A minibinder against a tautomerase family protein

An arginine on a loop between a strand and a helix marked one end of the site on the target, a tautomerase family protein from Gammaproteobacteria. Beyond it lay further arginines, an exposed strand edge and several aromatic and aliphatic side chains.

Target sequence: MGGPRSEDFVLIAITAGRIRDTATKQCFYRRLVERLSVAPGIDPEDVMVVISTTQADEWSFAGGRGN

Starting minibinder, 94 residues: QREREREMKKMISSPMQVAKTTIELVLELYDDDDDEWILLTLKFSASTKDFNPFAKEFKRYLRSLGGEPAPIAIDDDDDSIEIVLIIKTYKLNN

A model of the two together, with the target as the first chain:
Amino acid sequence: MGGPRSEDFVLIAITAGRIRDTATKQCFYRRLVERLSVAPGIDPEDVMVVISTTQADEWSFAGGRGN
Amino acid sequence: QREREREMKKMISSPMQVAKTTIELVLELYDDDDDEWILLTLKFSASTKDFNPFAKEFKRYLRSLGGEPAPIAIDDDDDSIEIVLIIKTYKLNN
Repeated sequence: MGGPRSEDFVLIAITAGRIRDTATKQCFYRRLVERLSVAPGIDPEDVMVVISTTQADEWSFAGGRGN
Repeated sequence: QREREREMKKMISSPMQVAKTTIELVLELYDDDDDEWILLTLKFSASTKDFNPFAKEFKRYLRSLGGEPAPIAIDDDDDSIEIVLIIKTYKLNN
């Protein structure tokens, strides 16, 4: 019950179909917390981002069919 | 203006703004020439049990972008709100 004051933390998990370069991902992290700190006013320390990169053959959208 | 109504608006507005901002940045920075699906999961630490107003507003937002998959909300113990959605990264009409 008395955990840290992270009751307002946000986890953003992205599973992507291909890899992006580091600069693009770092730009995403920076711009995300910059915007969220203005509206709705979330502390950047309460924002966690995870990006998982997959291959196209790791997706099946329906019917047990491969992508 | 009731205190309870203001608190409810804060809870709905904050997750909605987080979701909108995240989607906009994904579309700006992950925009490729190829069609690609991205699974986006948003998890908020929250203590509300009623997600219906958020789900309705968020579905309306997605339709305004020309997309179609409805968000999937997963409520894990009443301590958090999870939103799972799939975004196609080809350009949506600006």

Nothing here was measured: the structures were predicted, and each outcome came from comparing computed assessments of the interface.

In the starting model, the binder's first strand paired with the target's through backbone hydrogen bonds from binder L39, T41, K43 and S45 to target T15, A13, L11 and F9. The binder's second helix lay along the target helix bearing F28, R31, L32 and R35, and an acidic binder loop faced target R18 and R20. Each step mutated the best binder so far, called the baseline, and was compared with it.

Step 1. L29I in the second helix and D32N in the acidic loop were together predicted to be strongly deleterious. Binder L29 had rested against target C27 and F28, and binder D32 had formed salt bridges with target R18 and R20. The variant could not be placed reliably on the target. Either the lost charge or a β-branched residue in the helix may have been responsible, and neither mutation was kept.

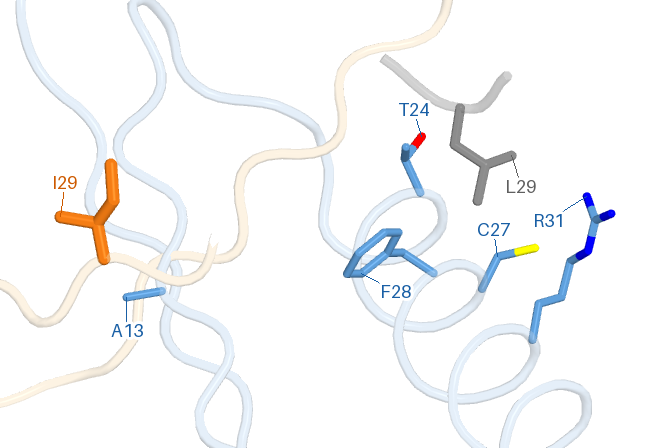
L29I near target T24, C27, F28 and R31, with the variant laid onto the earlier pose, the old side chain gray, the new one orange and target residues blue. Throughout, dashed lines are the polar contacts of just the one model drawn; the description keeps to bonds found in a majority of the models.

Step 2. F44W, in the first strand, scored far below the baseline and was discarded. The phenylalanine had packed against target V10, whereas the tryptophan variant had no dependable binding geometry. The larger indole may not have fitted beside the paired strands.

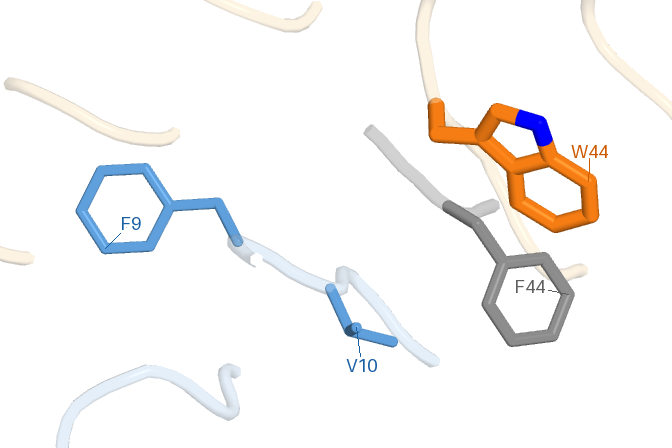
F44W beside target F9 and V10.

Step 3. D32E was predicted to impair binding severely. The aspartate had paired with target R18 and R20, and with glutamate the arrangement of the complex became uncertain. Because the charge was unchanged, the result suggested that side-chain length or the loop shape favored by aspartate mattered. The starting design remained the baseline.

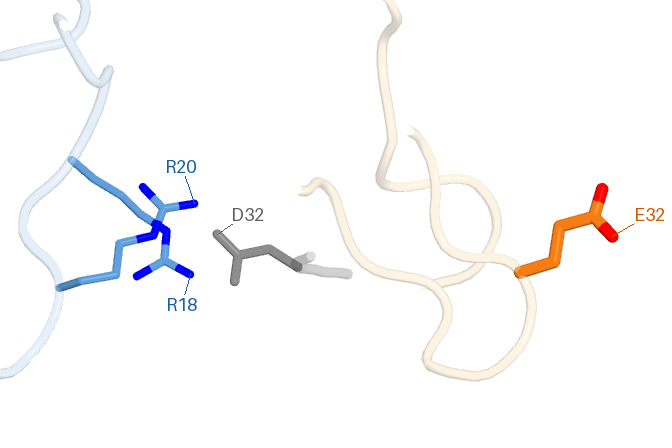
D32E with target R18 and R20, the variant laid onto the earlier pose.

Step 4. I86L, in the third strand, was predicted to be highly beneficial. Isoleucine had made no persistent contact with the target, but leucine reached the ring of target F61. The two are isomers, and moving the branch one carbon farther from the backbone probably presented the methyl groups better to the aromatic surface. This variant became the baseline.

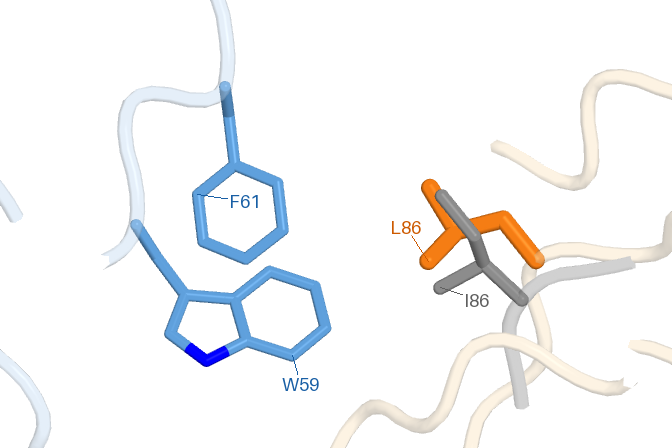
I86L beside target W59 and F61.

Step 5. Y30V in the second helix, combined with I38V in the first strand, scored above the baseline. The tyrosine had spread across target I14, A16, R20 and F28, of which the valine touched only R20. Binder position 38 exchanged target I14 for A16, and binder S45 gained a hydrogen bond to the backbone of target F9. Smaller side chains may have let the strands settle together, although neither mutation was assessed alone. Both were carried forward.

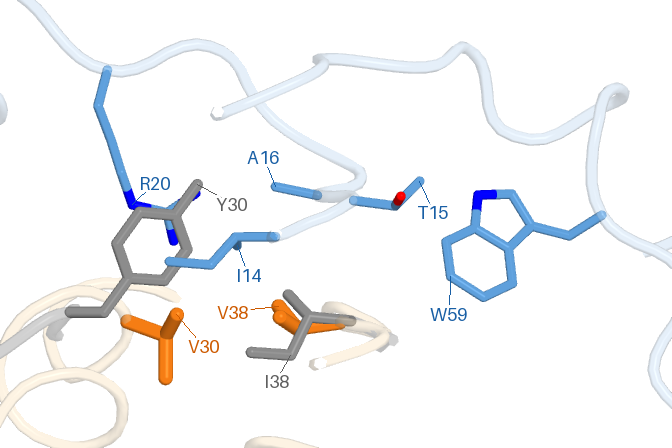
Y30V and I38V near target I14, A16 and R20, with the old binder laid onto the new pose.

Step 6. The first-strand mutations L40I and S45I were predicted to be very damaging and were dropped. Binder position 40 only grazed the target with either side chain. Binder S45 had hydrogen bonded to the backbone of target E7 and F9, and isoleucine lost these side-chain bonds while keeping the strand pairing. Packing against target I12, A16 and R20 also disappeared, despite gains at L36 and P40. The missing hydroxyl was a plausible cause, though not an isolated one.

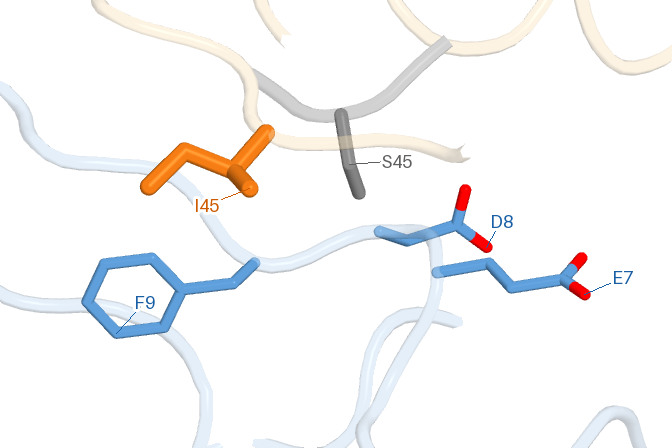
S45I beside target E7, D8 and F9.

Step 7. With W37K in the first strand, the design was predicted to bind far worse, and the baseline stood. The tryptophan had lain against target W59 and F61 while its backbone bonded to target G17. No credible placement emerged for the lysine variant, presumably because a flexible, charged chain was a poor substitute for a broad ring on this aromatic patch.

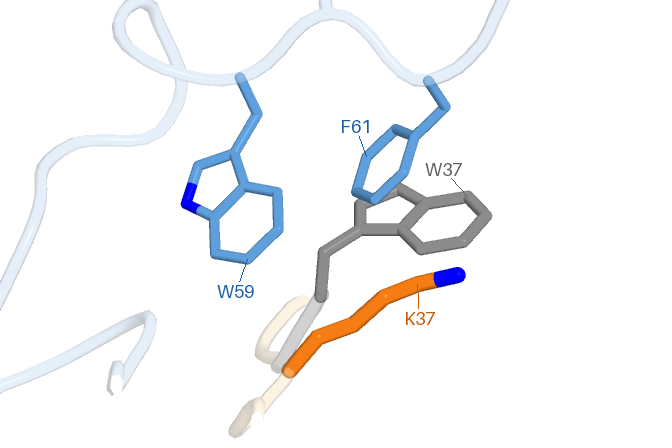
W37K beside target W59 and F61.

Step 8. L40M and K43Y, both in the first strand, scored far below the baseline and were not retained. Methionine, like leucine, made only marginal contact. Tyrosine preserved the backbone bond to target L11 but packed against that residue, whereas lysine had lain on target F9. Binder V38 also left target A16, while new contacts formed with target L36 and W59. These mixed changes did not readily explain so large a decline.

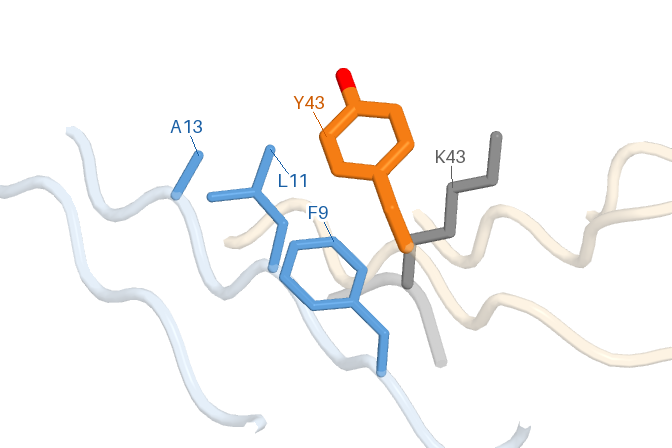
K43Y with target F9, L11 and A13.

Step 9. E24D and E28K, in the second helix, were predicted to be about neutral. Aspartate maintained the salt bridge from binder position 24 to target R35. Lysine gave up the bridge from binder E28 to target R31 and brought a positive charge near target R35, against which binder L25 now packed. The lost ion pair may have contributed little, or the new packing may have offset it. The baseline kept its glutamates.

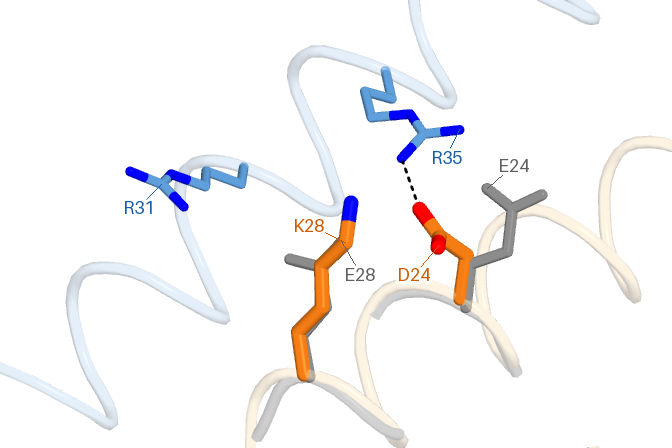
E24D and E28K opposite target R31 and R35.

Step 10. W37L was predicted to be strongly deleterious and was set aside. Leucine still touched target F61, but the contact with target W59 and the backbone bond to G17 were gone, and binder V30 parted from target R20. Together with the lysine variant, this implied that hydrophobic character alone was insufficient and that the size and flat shape of the indole mattered.

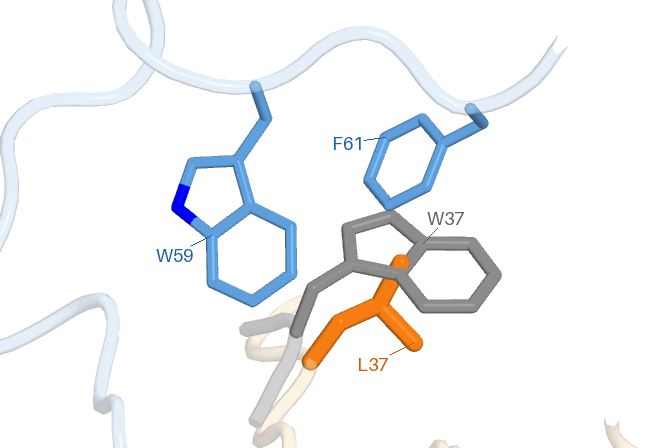
W37L beside target W59 and F61.

Step 11. L42R and S45A, in the first strand, were predicted to impair binding greatly. Binder L42 had contacted target I12, and the hydroxyl of binder S45 had engaged the backbone of target E7 and F9. The variant's position on the target was unresolved. A charge facing a nonpolar surface and the removal of a hydroxyl were both possible causes, and neither mutation went forward.

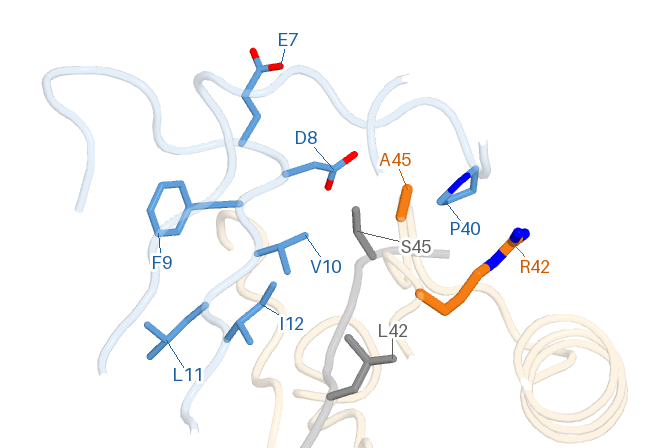
L42R and S45A along target E7, F9, V10 and I12.

Step 12. The neighboring strand mutations K43N and F44Q scored far below the baseline and were rejected. Asparagine kept the backbone bond to target L11 but lacked the lysine's packing against target F9, while glutamine still touched target V10 as phenylalanine had. Contacts with target R20 and W59 lapsed, as did the side-chain bond from binder S45 to target F9. The paired strands appeared to need nonpolar cover as well as backbone bonds.

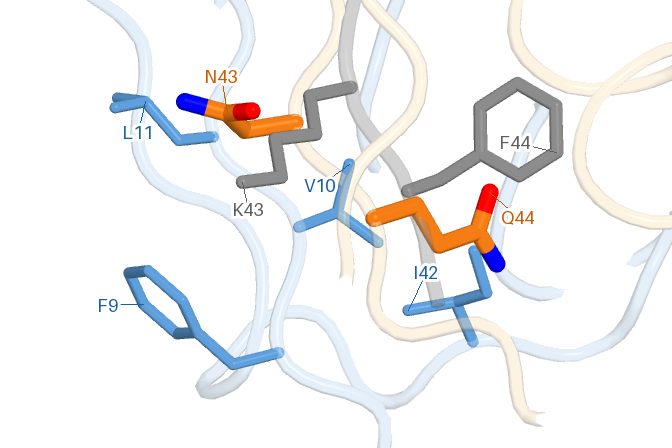
K43N and F44Q near target F9, V10, L11 and I42.

Step 13. L86F, made with N93T near the binder's C terminus, was predicted to be highly damaging. Position 93 had no lasting target contact in either form. Phenylalanine met target F61 as leucine had, but binder V30 and E36 lost their packing against target R20 and G17, respectively. The bulkier ring may have disturbed the fit, although an indirect effect of N93T could not be excluded. The baseline was unchanged.

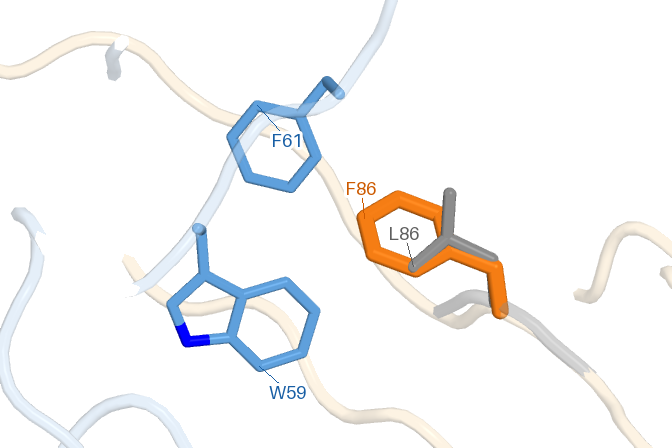
L86F beside target W59 and F61.

Step 14. A variant with E36D and S45I, at opposite ends of the first strand, was predicted to bind much worse and was discarded. Aspartate retained the salt bridge to target R20 but lost the glutamate's hydrogen bonds to the backbone of target G17 and R18, probably for lack of reach. Isoleucine again removed the serine's bonds to target E7 and F9. New packing by binder W37 did not compensate, and the cost could not be divided between the mutations.

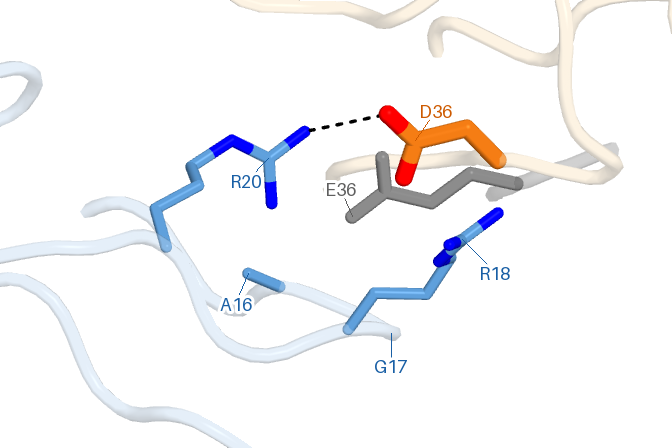
E36D with target A16, G17, R18 and R20.

Step 15. E24K and V30R, in the second helix, scored far below the baseline. Lysine lost the salt bridge to target R35 and found no other steady partner, and arginine only brushed target R20, where valine had packed. The binder shifted, losing contacts with target A16 and W59 and a hydrogen bond to R18. Repulsion from the arginine-rich surface was a reasonable interpretation, and both mutations were dropped.

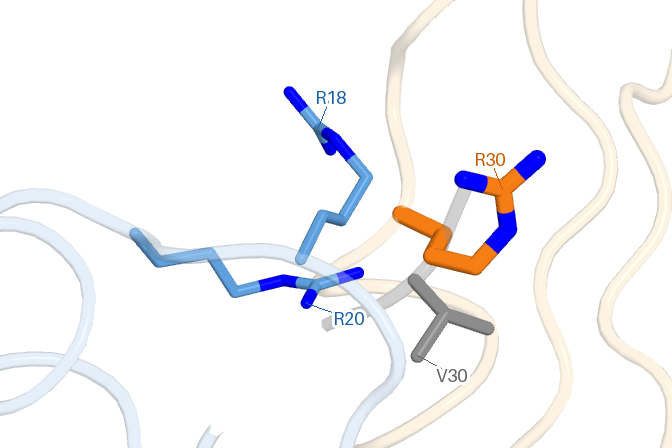
V30R near target R18 and R20.

Step 16. L86V, with N94H at the binder's C terminus, was predicted to be severely deleterious and was not adopted. Position 94 made no stable target contact before or after. Valine scarcely reached target F61, and the packing on target A16 and the serine's side-chain bond to target F9 were lost. The result was consistent with β-branched residues at binder position 86, including the original isoleucine, falling short of the ring.

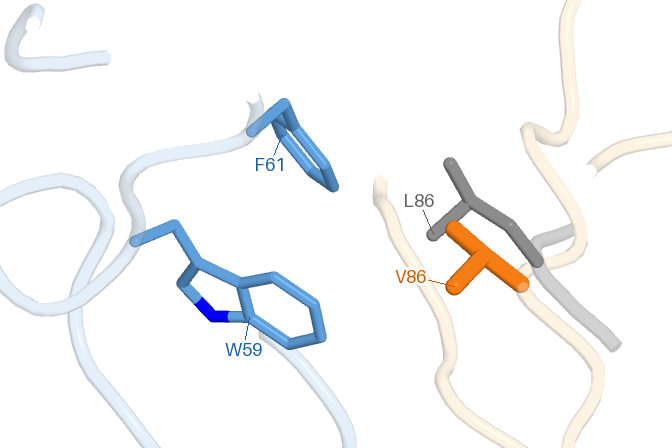
L86V beside target W59 and F61.

Step 17. Q17T in the second helix and W37E in the first strand were predicted to impair binding sharply, so the baseline held. Binder Q17 had rested on target A39 and P40, and binder W37 on target W59 and F61. The variant yielded no trustworthy complex. The earlier single replacements of W37 made its loss the likelier cause, leaving the effect of Q17T unknown.

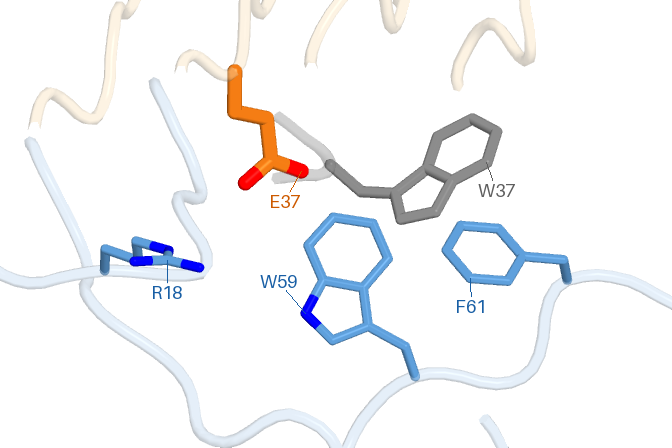
W37E near target R18, W59 and F61, with the variant laid onto the earlier pose.

Step 18. T22I and L25E, in the second helix, were predicted to be advantageous. Isoleucine kept the threonine's contact with target I12 and offered it a wholly nonpolar surface. Glutamate preserved the leucine's packing against target F28, R31 and L32, extended it to R35, and formed salt bridges with R31 and R35. The binder's own I12 also came to rest on target I42. Hydrophobic fit, charge pairing or both could have produced the gain, and the pair entered the baseline.

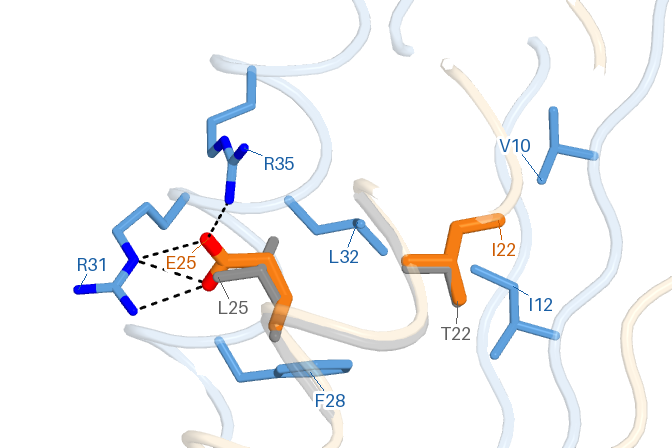
T22I and L25E with target I12, F28, R31, L32 and R35.

Step 19. The reversion E25L, together with L29K in the same helix, scored far below the baseline and was rejected. Leucine kept the packing at binder position 25 but lost the salt bridges to target R31 and R35. Lysine retained contact with target F28 and the backbone hydrogen bond to R20, yet no longer packed against that arginine, which also lost its contacts with binder V30 and D32. Binder E36 gained a bridge to target R18. The added positive charge may have unsettled this region, so the decline could not be assigned to the reversion alone.

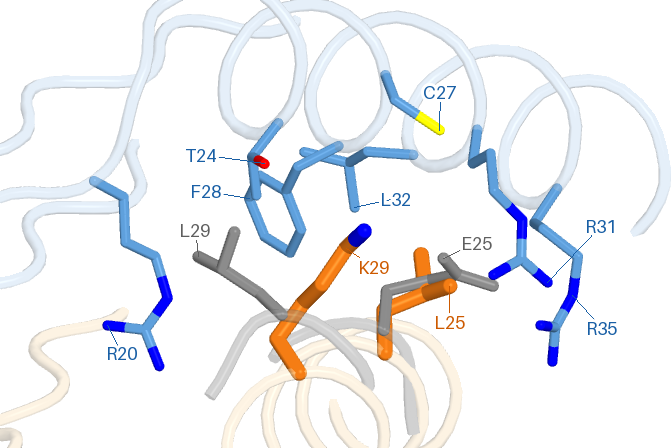
E25L and L29K near target R20, F28, R31 and R35.

The best design was the baseline established in step 18, carrying T22I, L25E, Y30V, I38V and I86L. Its interface was modelled with confidence, and it was predicted to bind far better than the starting design.

Final sequence: QREREREMKKMISSPMQVAKTIIEEVLELVDDDDDEWVLLTLKFSASTKDFNPFAKEFKRYLRSLGGEPAPIAIDDDDDSIEIVLLIKTYKLNN

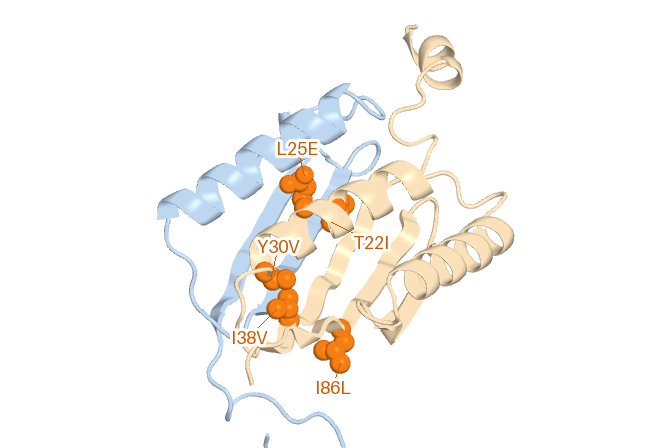
The whole final complex, with the target pale blue, the binder pale orange and side chains that differ from the start as orange spheres.

The predictions favored a binder strand paired with the target backbone from F9 to G17 and supported by closely fitting side chains. Tryptophan at binder position 37 and leucine at 86 suited the aromatic patch of target W59 and F61, and phenylalanine at binder position 44 suited target V10. Single mutations supported each of these choices, as well as aspartate over glutamate at binder position 32, opposite target R20.

Evidence for the other preferences came from paired mutations. It favored binder E36 and S45, which hydrogen bonded to the target backbone at either end of the strand, along with L42, K43 and small valines at 30 and 38. On the binder helix it favored nonpolar I22 and L29, with E25 reaching target R31 and R35, whereas a charge reversal at binder position 28 was tolerated alongside E24D. The predictions disfavored added positive charge near the target's arginine loop, shortened or missing hydrogen-bonding groups at the ends of the binder strand, and smaller, bulkier or charged substitutes for the binder residues on the aromatic patch.